The binder covers a patch of strand, loop and helix on a GIY-YIG domain-containing protein from Eubacteriales, where nonpolar side chains lie among polar and charged ones. Every structure and binding change described here comes from a computational model, not from an experiment.

Target sequence: MRDKIIRINWNKACLLDEAIASELSNTQGLYYISRVFGNKETSLYLGIATKNNTIRHRLIGHRDSWLRRYRGKIYIRIGHVIYPIKPDSSIIDHAESAILYEQSAVFYKNTSKTKSYSYKDLYRIENEGDIFELKPIIRMHDQE

Starting sequence of the 76-residue minibinder: SLFEAVQVLLTSEEDEEFQRAYRDIYRYMVENGEAALRLKPRLLEEVARMDADKYRKIILRVVLNRAERELERRAQ

Structure prediction before any mutation:
């Protein structure tokens, strides 16, 4: 087996301020931002917190900037890598890159480059839990 | 047992052990219903005081919340 696996558990969507207050955001990981307006939920943004940063800190930054312009309710799904058991920053960054490369049409507000895919190791991304529009499995294959 | 699975979740250096503990905790909570949910606050309090990795403690909270949500779904 040559595939390397990153498995992410996505917690139940909660309101932006609930996510910021939650202990679940007081660590590294991923976050999936959506908006509910007129009874329709729309995906907006996928982000990460790595190194000495937390999901909470990242969400506060977004709340205080571009998110406050949105009408409706902002929901957050907090994602944690549950495999491998000691995810470092490169694992979380790789997961973000793979998801954004595969699903860039879903995350309308991601402005960073979403066409980067040339990692030396092939990864299979597995999304579990409250995934909404995330694909449950994403395979990053060698392009050659 | 639940306590044994929690100790493995907090301390294991092996992916398979960790994944098994994660699943065992979930299964225990869902199979034991409301009685097990009453343990959640006490268990989290005990774990908060333990000398264990912060990320592992948060993953414990994740699996307990998943179980709670599943039990709520079944009650409907």
């Amino acid at each position: 087996m040559r595939d390397k696996i990153i498995r992410i558990n996505w917690n139940k969507a909660c309101l932006l301020d609930e996510a910021i207050a939650s202990e679940l955001s007081n660590t590294q990981g991923l976050y999936y931002i959506s908006r509910v307006f007129g009874n329709k939920e729309t995906s907006l943004y996928l982000g990460i917190a790595t190194k000495n940063n937390t999901i909470r800190h990242r969400l506060i930054g977004h709340r205080d900037s571009w998110l406050r312009r949105y009408r409706g309710k902002i929901y957050i799904r907090i994602g944690h890598v549950i495999y491998p058991i000691k995810p470092d920053s490169s694992i979380i960054d790789h997961a973000e890159s793979a998801i954004l490369y595969e699903q860039s049409a879903v995350f309308y507000k991601n402005t960073s480059k979403t066409k980067s895919y040339s990692y030396k190791d092939l990864y299979r991304i597995e999304n579990e839990g409250d995934i909404f529009e995330l694909k449950p499995i994403i395979r990053m294959h060698d392009q050659e | 047992s639940l306590f044994e699975a929690v100790q493995v979740l907090l301390t294991s250096e092996e992916d398979e052990e960790f994944q098994r503990a994660y699943r065992d905790i979930y299964r225990y909570m869902v199979e034991n219903g409301e009685a097990a949910l009453r343990l959640k606050p006490r268990l989290l309090e005990e774990v908060a005081r333990m000398d264990a990795d912060k990320y592992r403690k948060i993953i414990l909270r994740v699996v307990l919340n998943r179980a709670e949500r599943e039990l709520e779904r079944r009650a409907q």

At the start, helix 2 of the binder lies along target I82, Y83 and I85 and reaches R7. Helix 4 runs from target N26 and T27, past L24 and H80, to N9 and K12. Each candidate makes replacements in the binder and is compared with the parent sequence, the best design up to that point.

## Methionine at position 15

Is predicted binding to the target preserved, improved or reduced following D15M? Reduced. In helix 2, D15 rests against target Y83 and I85 and hydrogen-bonds to the I85 backbone. Methionine adds contact with P84 but gives up that bond, which suggests that extra nonpolar surface is a poor exchange for a polar anchor here.

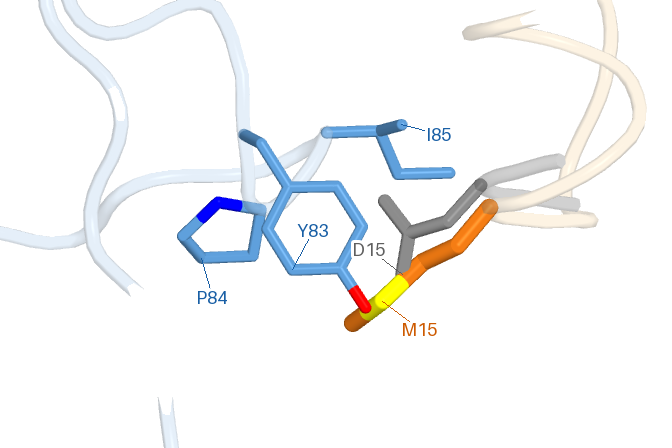
D15M beside target Y83, P84 and I85, with the old side chain gray, the new one orange and target residues blue. Dashes in these pictures mark polar contacts in a single prediction; some don't hold up in repeat predictions, and the text doesn't count them.

## Glutamine at position 56

Does the model gain or lose binding with R56Q? It gains. The helix 4 arginine only grazes target I85, whereas glutamine settles against it. Removing a positive charge near target K86 may also help. Elsewhere, binder I58 picks up target E23 and binder D15 loses its packing with I85. R56Q enters the parent sequence.

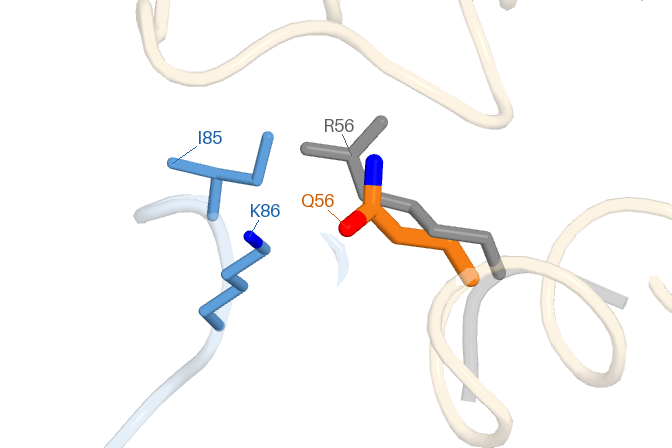
R56Q with target I85 and K86.

## Methionine at position 69

Is weaker binding predicted for R69M than for the parent sequence? No, better binding is predicted. Late in helix 4, arginine lies against target K12, itself positive. Methionine keeps that contact without the charge and also reaches G129 and D130, a plausible source of the gain. Binder Y22 gains a hydrogen bond to target E128 and binder E72 a salt bridge with K12, although binder Y55 and I58 shed some packing. R69M is carried forward.

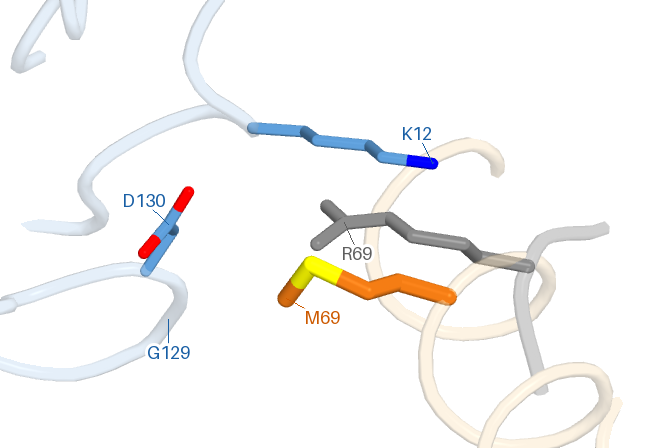
R69M with target K12, G129 and D130.

## Positions 13, 15 and 62

What happens to predicted binding following E13F+D15F+V62S? It is greatly reduced. F13, in a binder loop, leans on target K86, but F15 retains only Y83 and loses the bond to the I85 backbone. In helix 4, serine trades valine's packing against target N9 and H80 for hydrogen bonds to N11 and H80. Either loss could matter, and the candidate does not separate them.

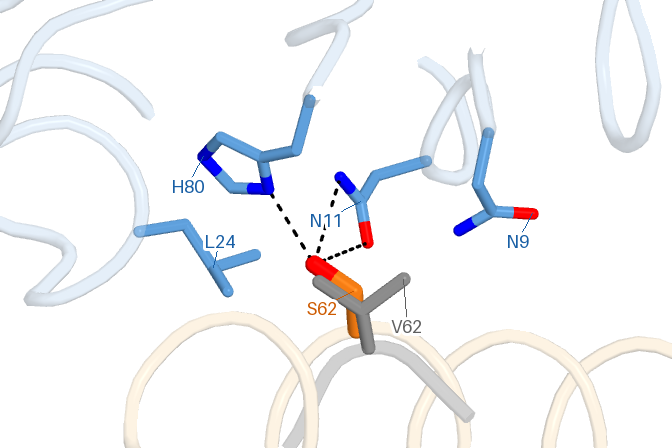
V62S with target N9, N11, L24 and H80.

## Positions 13, 15 and 22

Is binding predicted to rise or fall with E13K+D15E+Y22H? It falls sharply. E15 keeps the bond to the target I85 backbone, while K13 finds no lasting partner. In helix 2, histidine only skims target I82 and lacks tyrosine's hydrogen bond to E128. The links from binder Q19 to target R7 and binder R66 to target E128 also vanish. Keeping the backbone bond is evidently not enough.

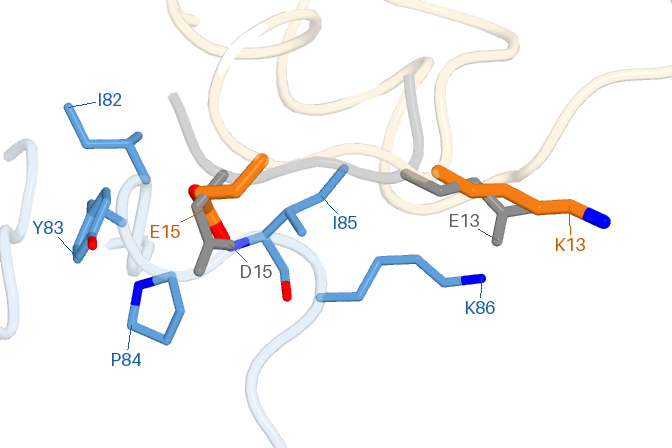
D15E and E13K with target I82, Y83, P84, I85 and K86.

## Positions 12, 16 and 19

Should S12P+E16P+Q19L be expected to bind less well than the parent sequence? Yes, far weaker binding is expected. P12 gains contact with target I85, but leucine cannot make the hydrogen bonds that Q19 forms with target R7 and the I82 backbone, and keeps only the Y83 packing. Proline at 16 may also disturb helix 2, so the blame cannot be assigned to leucine alone.

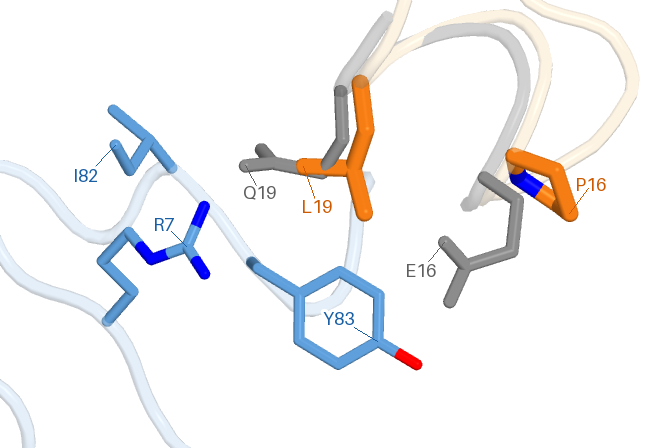
Q19L and E16P with target R7, I82 and Y83.

## Phenylalanine at position 65

Does N65F preserve, improve or reduce modelled binding? It reduces it. The ring fills space against target N11 and L24, which the helix 4 asparagine hardly reaches. New polar contacts appear elsewhere, but binder Y22 loses target E128 and binder M69 loses G129. The bulky ring may be accommodated at the expense of the neighboring fit.

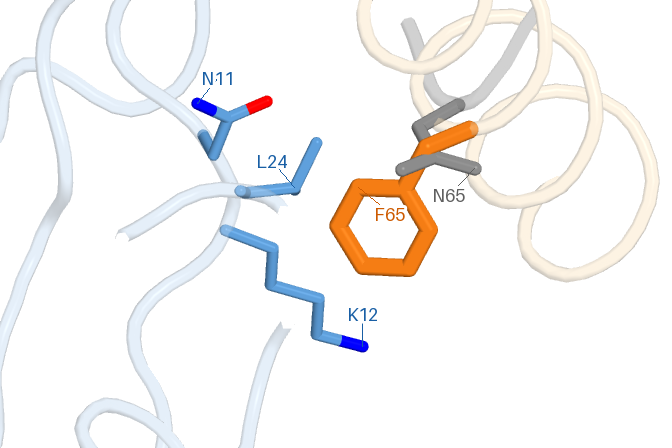
N65F with target N11, K12 and L24.

## Glutamine at position 16

Is predicted binding gained or reduced with E16Q? Neither; it is about the same. Both side chains merely brush target Y83 from helix 2, so the charge at this position seems to matter little. The parent sequence stays.

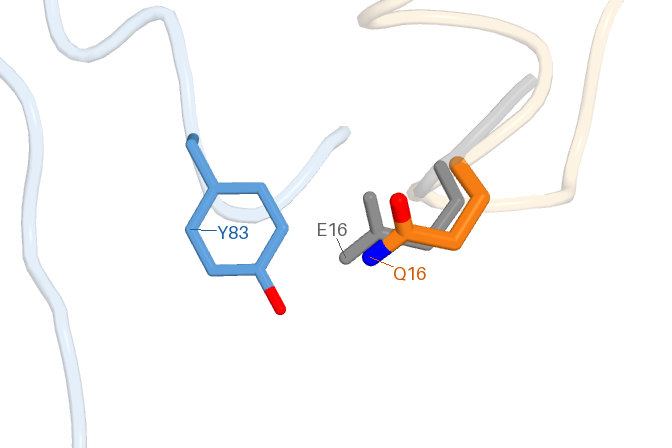
E16Q with target Y83.

## Leucine at position 56

Is Q56L predicted to bind less well than the parent sequence? Yes, weaker binding is predicted. Leucine keeps target I85 and adds K86, and binder I58 gains L24, while binder Y22 loses its bond to E128. The extra packing does not explain the decline. A neutral polar group may simply suit the spot beside a lysine better than a branched hydrocarbon.

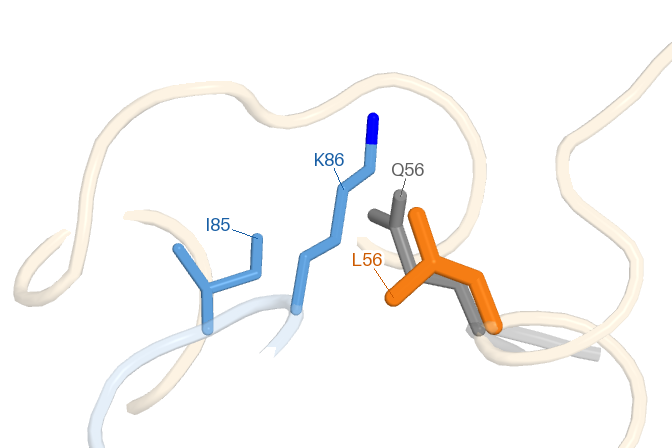
Q56L with target I85 and K86.

## Positions 18, 19 and 58

How does predicted binding fare following F18E+Q19H+I58R? It is greatly reduced, and the model cannot place the binder reliably. In the parent sequence, F18 covers target I85, Q19 bonds to R7 and the I82 backbone, and I58 sits against T27 and H80. Putting charges at nonpolar contacts on both helices is a likely problem, but the new contacts are unknown.

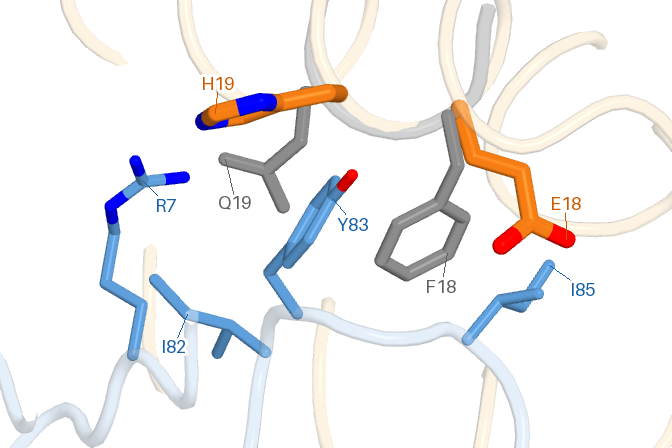
Q19H and F18E, laid onto the earlier design's pose, with target R7, I82, Y83 and I85.

## Positions 3, 18 and 56

Does computed binding gain or lose from F3Y+F18Q+Q56R? It loses. Position 3, in helix 1, stays clear of the target. Q18 still meets target I85, though with a polar side chain, and binder Q19 loses its bond to R7. The restored arginine brings a positive charge near target K86, which fits the earlier predicted benefit of removing it.

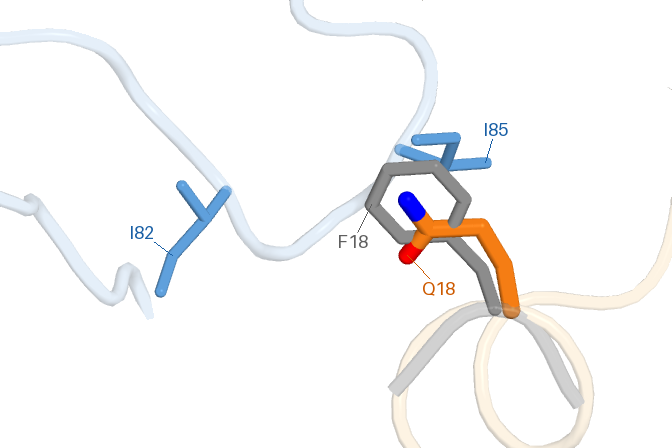
F18Q with target I82 and I85.

## Histidine at position 54

Is K54H expected to bind less well than the parent sequence? No, comparable binding is expected. Histidine keeps the hydrogen bond from helix 4 to the target N26 backbone but drops lysine's packing against that residue, while binder I58 gains target E23. Lysine itself appears dispensable, but the replacement is not kept.

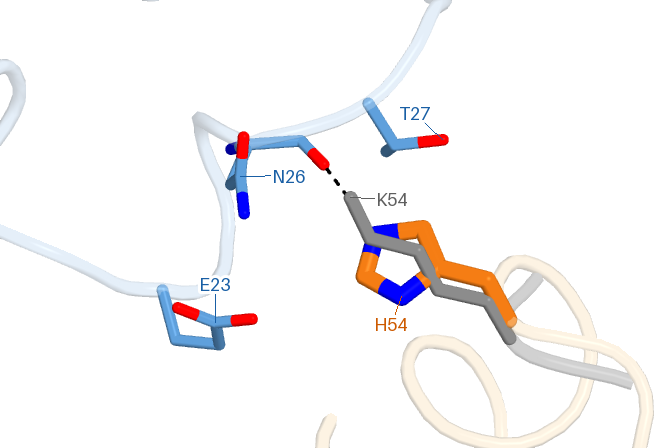
K54H with target E23, N26 and T27.

## Positions 16, 23 and 69

Is predicted binding preserved, improved or reduced following E16L+R23L+M69F? Roughly preserved. Neither leucine holds on to the target, although R23L removes a positive charge near target R7. F69 covers target K12, G129 and D130 just as methionine does, suggesting room for either large nonpolar residue. Binder D53 gains a salt bridge with target K86, but the parent sequence stands.

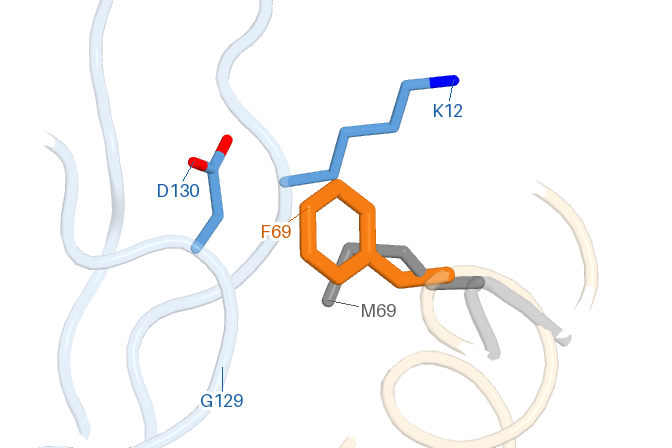
M69F with target K12, G129 and D130.

## Positions 15, 58 and 61

Is binding gained or reduced in the model with D15Q+I58V+R61Q? Reduced. Q15 keeps the bond to the target I85 backbone, V58 retains T27 and H80 and adds L24, and Q61 rests on L24 as arginine does. These contacts offer no clear reason for the decline.

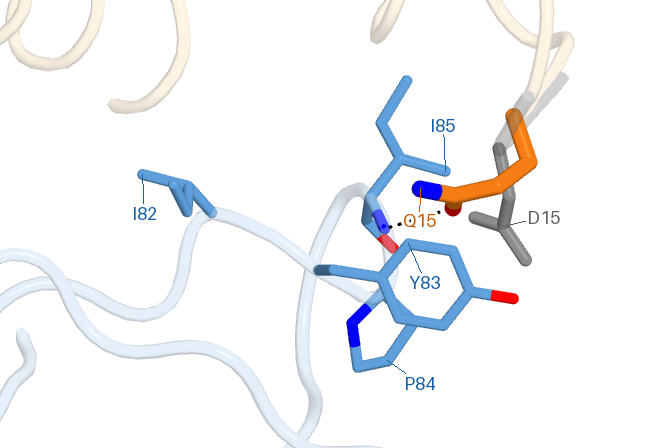
D15Q with target I82, Y83, P84 and I85.

## Positions 12, 15 and 59

Is weaker binding expected from S12I+D15Y+I59Y? Yes, it is predicted to be much weaker. I12 stays off the target, and Y15 loses target P84 and the I85 backbone bond. In helix 4, Y59 leaves target H80 and hydrogen-bonds to the backbone at V81 and K86, while binder Y55 loses its own bond to V81. Despite new salt bridges to K86, the large rings seem to disrupt more than they add.

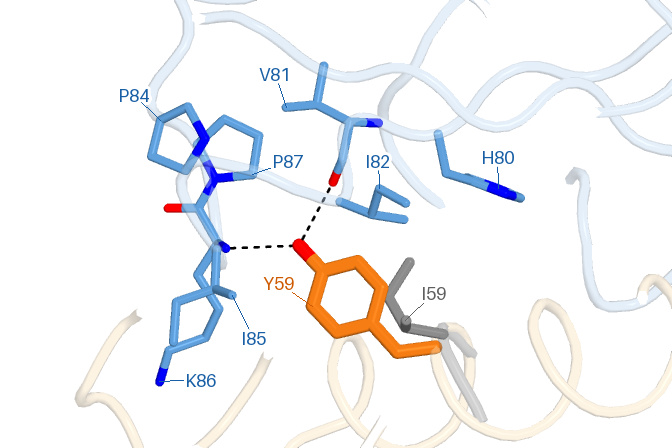
I59Y with target H80, V81, I82, P84, I85, K86 and P87.

## Valine at position 59

Does I59V preserve, improve or reduce predicted binding? It leaves it about the same. Isoleucine sits against target H80 and I82, whereas the shorter valine just reaches I82. That packing apparently contributes little, and isoleucine remains in the parent sequence.

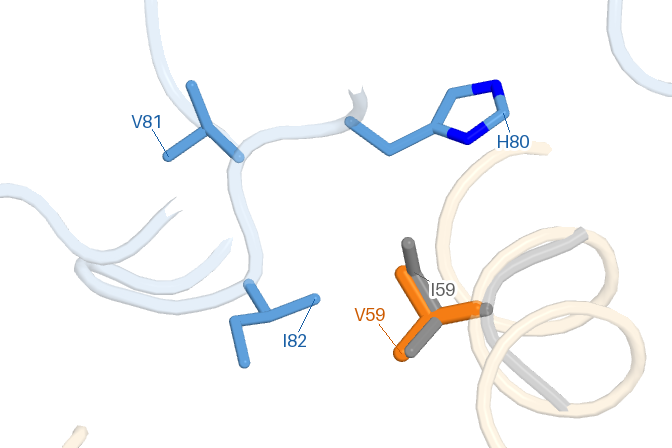
I59V with target H80, V81 and I82.

## Positions 13, 16 and 23

Is predicted binding gained or reduced with E13K+E16V+R23V? Neither; it is essentially unchanged, and the candidate is set aside. K13 only grazes target I85, and neither valine engages the target. Binder Q19 loses its bond to target R7 with no evident net cost. This hints that D15E or Y22H, more than E13K, drove the earlier large predicted loss.

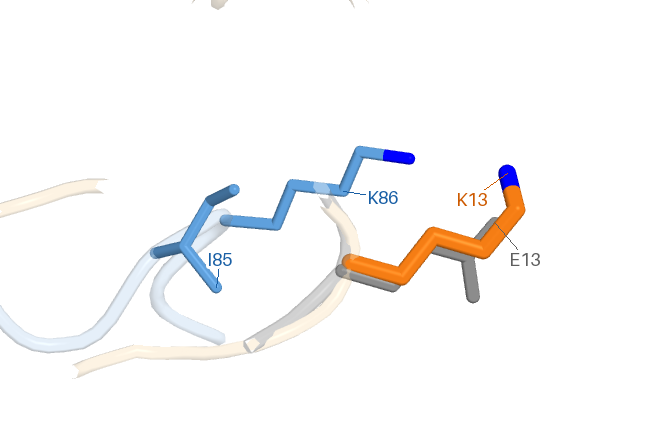
E13K with target I85 and K86.

## Positions 15, 61 and 66

Should D15N+R61E+R66D be expected to bind less well than the parent sequence? No, better binding is expected, and all three replacements are kept. N15 preserves aspartate's size and contacts, including the bond to the target I85 backbone, and E61 still rests on L24. In helix 4, D66 gives up arginine's salt bridge and sits near the equally negative target E128, but packs against and hydrogen-bonds to N9. Binder Y22 switches from E128 to N9, and binder N65 bonds to N11. This rearranged network may account for the gain, though no replacement can be credited alone.

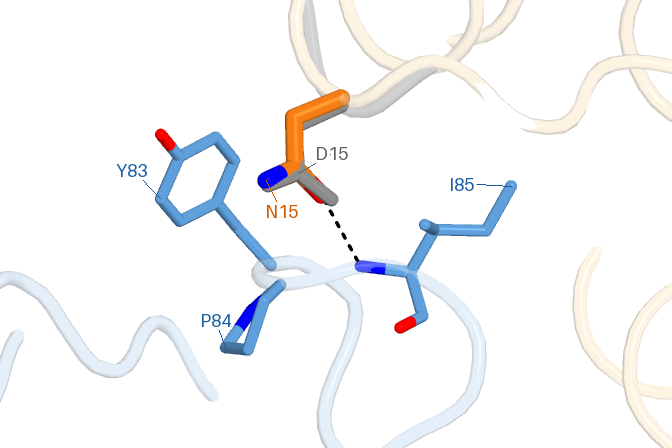
D15N with target Y83, P84 and I85.

## What the target asks of a binder

The best design carries D15N+R56Q+R61E+R66D+R69M. It is predicted to bind far better than the starting sequence, and its interface is modelled with confidence.

Final sequence: SLFEAVQVLLTSEENEEFQRAYRDIYRYMVENGEAALRLKPRLLEEVARMDADKYQKIILEVVLNDAEMELERRAQ

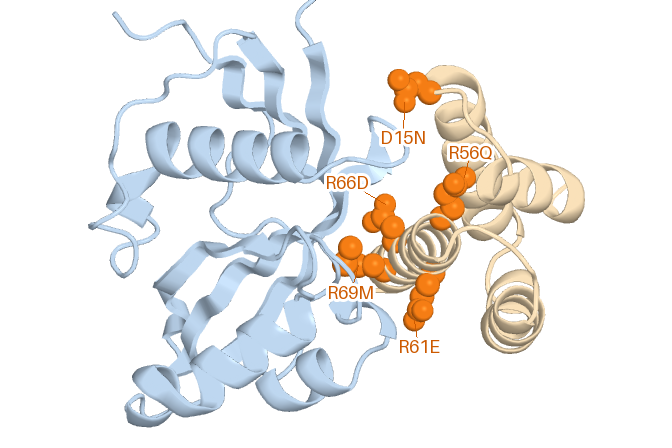
The whole final complex, with the target pale blue, the binder pale orange and side chains that differ from the start as orange spheres.

On helix 2, the predictions favor a short polar residue at 15 that bonds to the target I85 backbone. Every candidate with a larger residue there ranks lower, though only methionine is tested alone. They also favor keeping F18 over target I85, Q19 at the I82 backbone and Y22 against I82, on evidence from combined replacements.

On helix 4, the predictions favor neutral, polar glutamine at 56 and a large nonpolar residue at 69, over target K12, G129 and D130. Binder Y55, I58, I59 and V62 supply the packing around target T27, H80 and I82, while N65 and D66 make hydrogen bonds to N11 and N9. Binder positions 13, 16, 23 and 54 tolerate the variation seen in the neutral candidates, and 59 accepts valine.

The predictions argue against arginine beside target K86 or K12, and against leucine at 56 or phenylalanine at 65. Less certainly, they disfavor aromatic rings at 15 or 59, charges at 18 or 58 and proline in helix 2. Extra packing alone is an unreliable guide on this surface, where the favored side chains fit both the space and the nearby polar groups.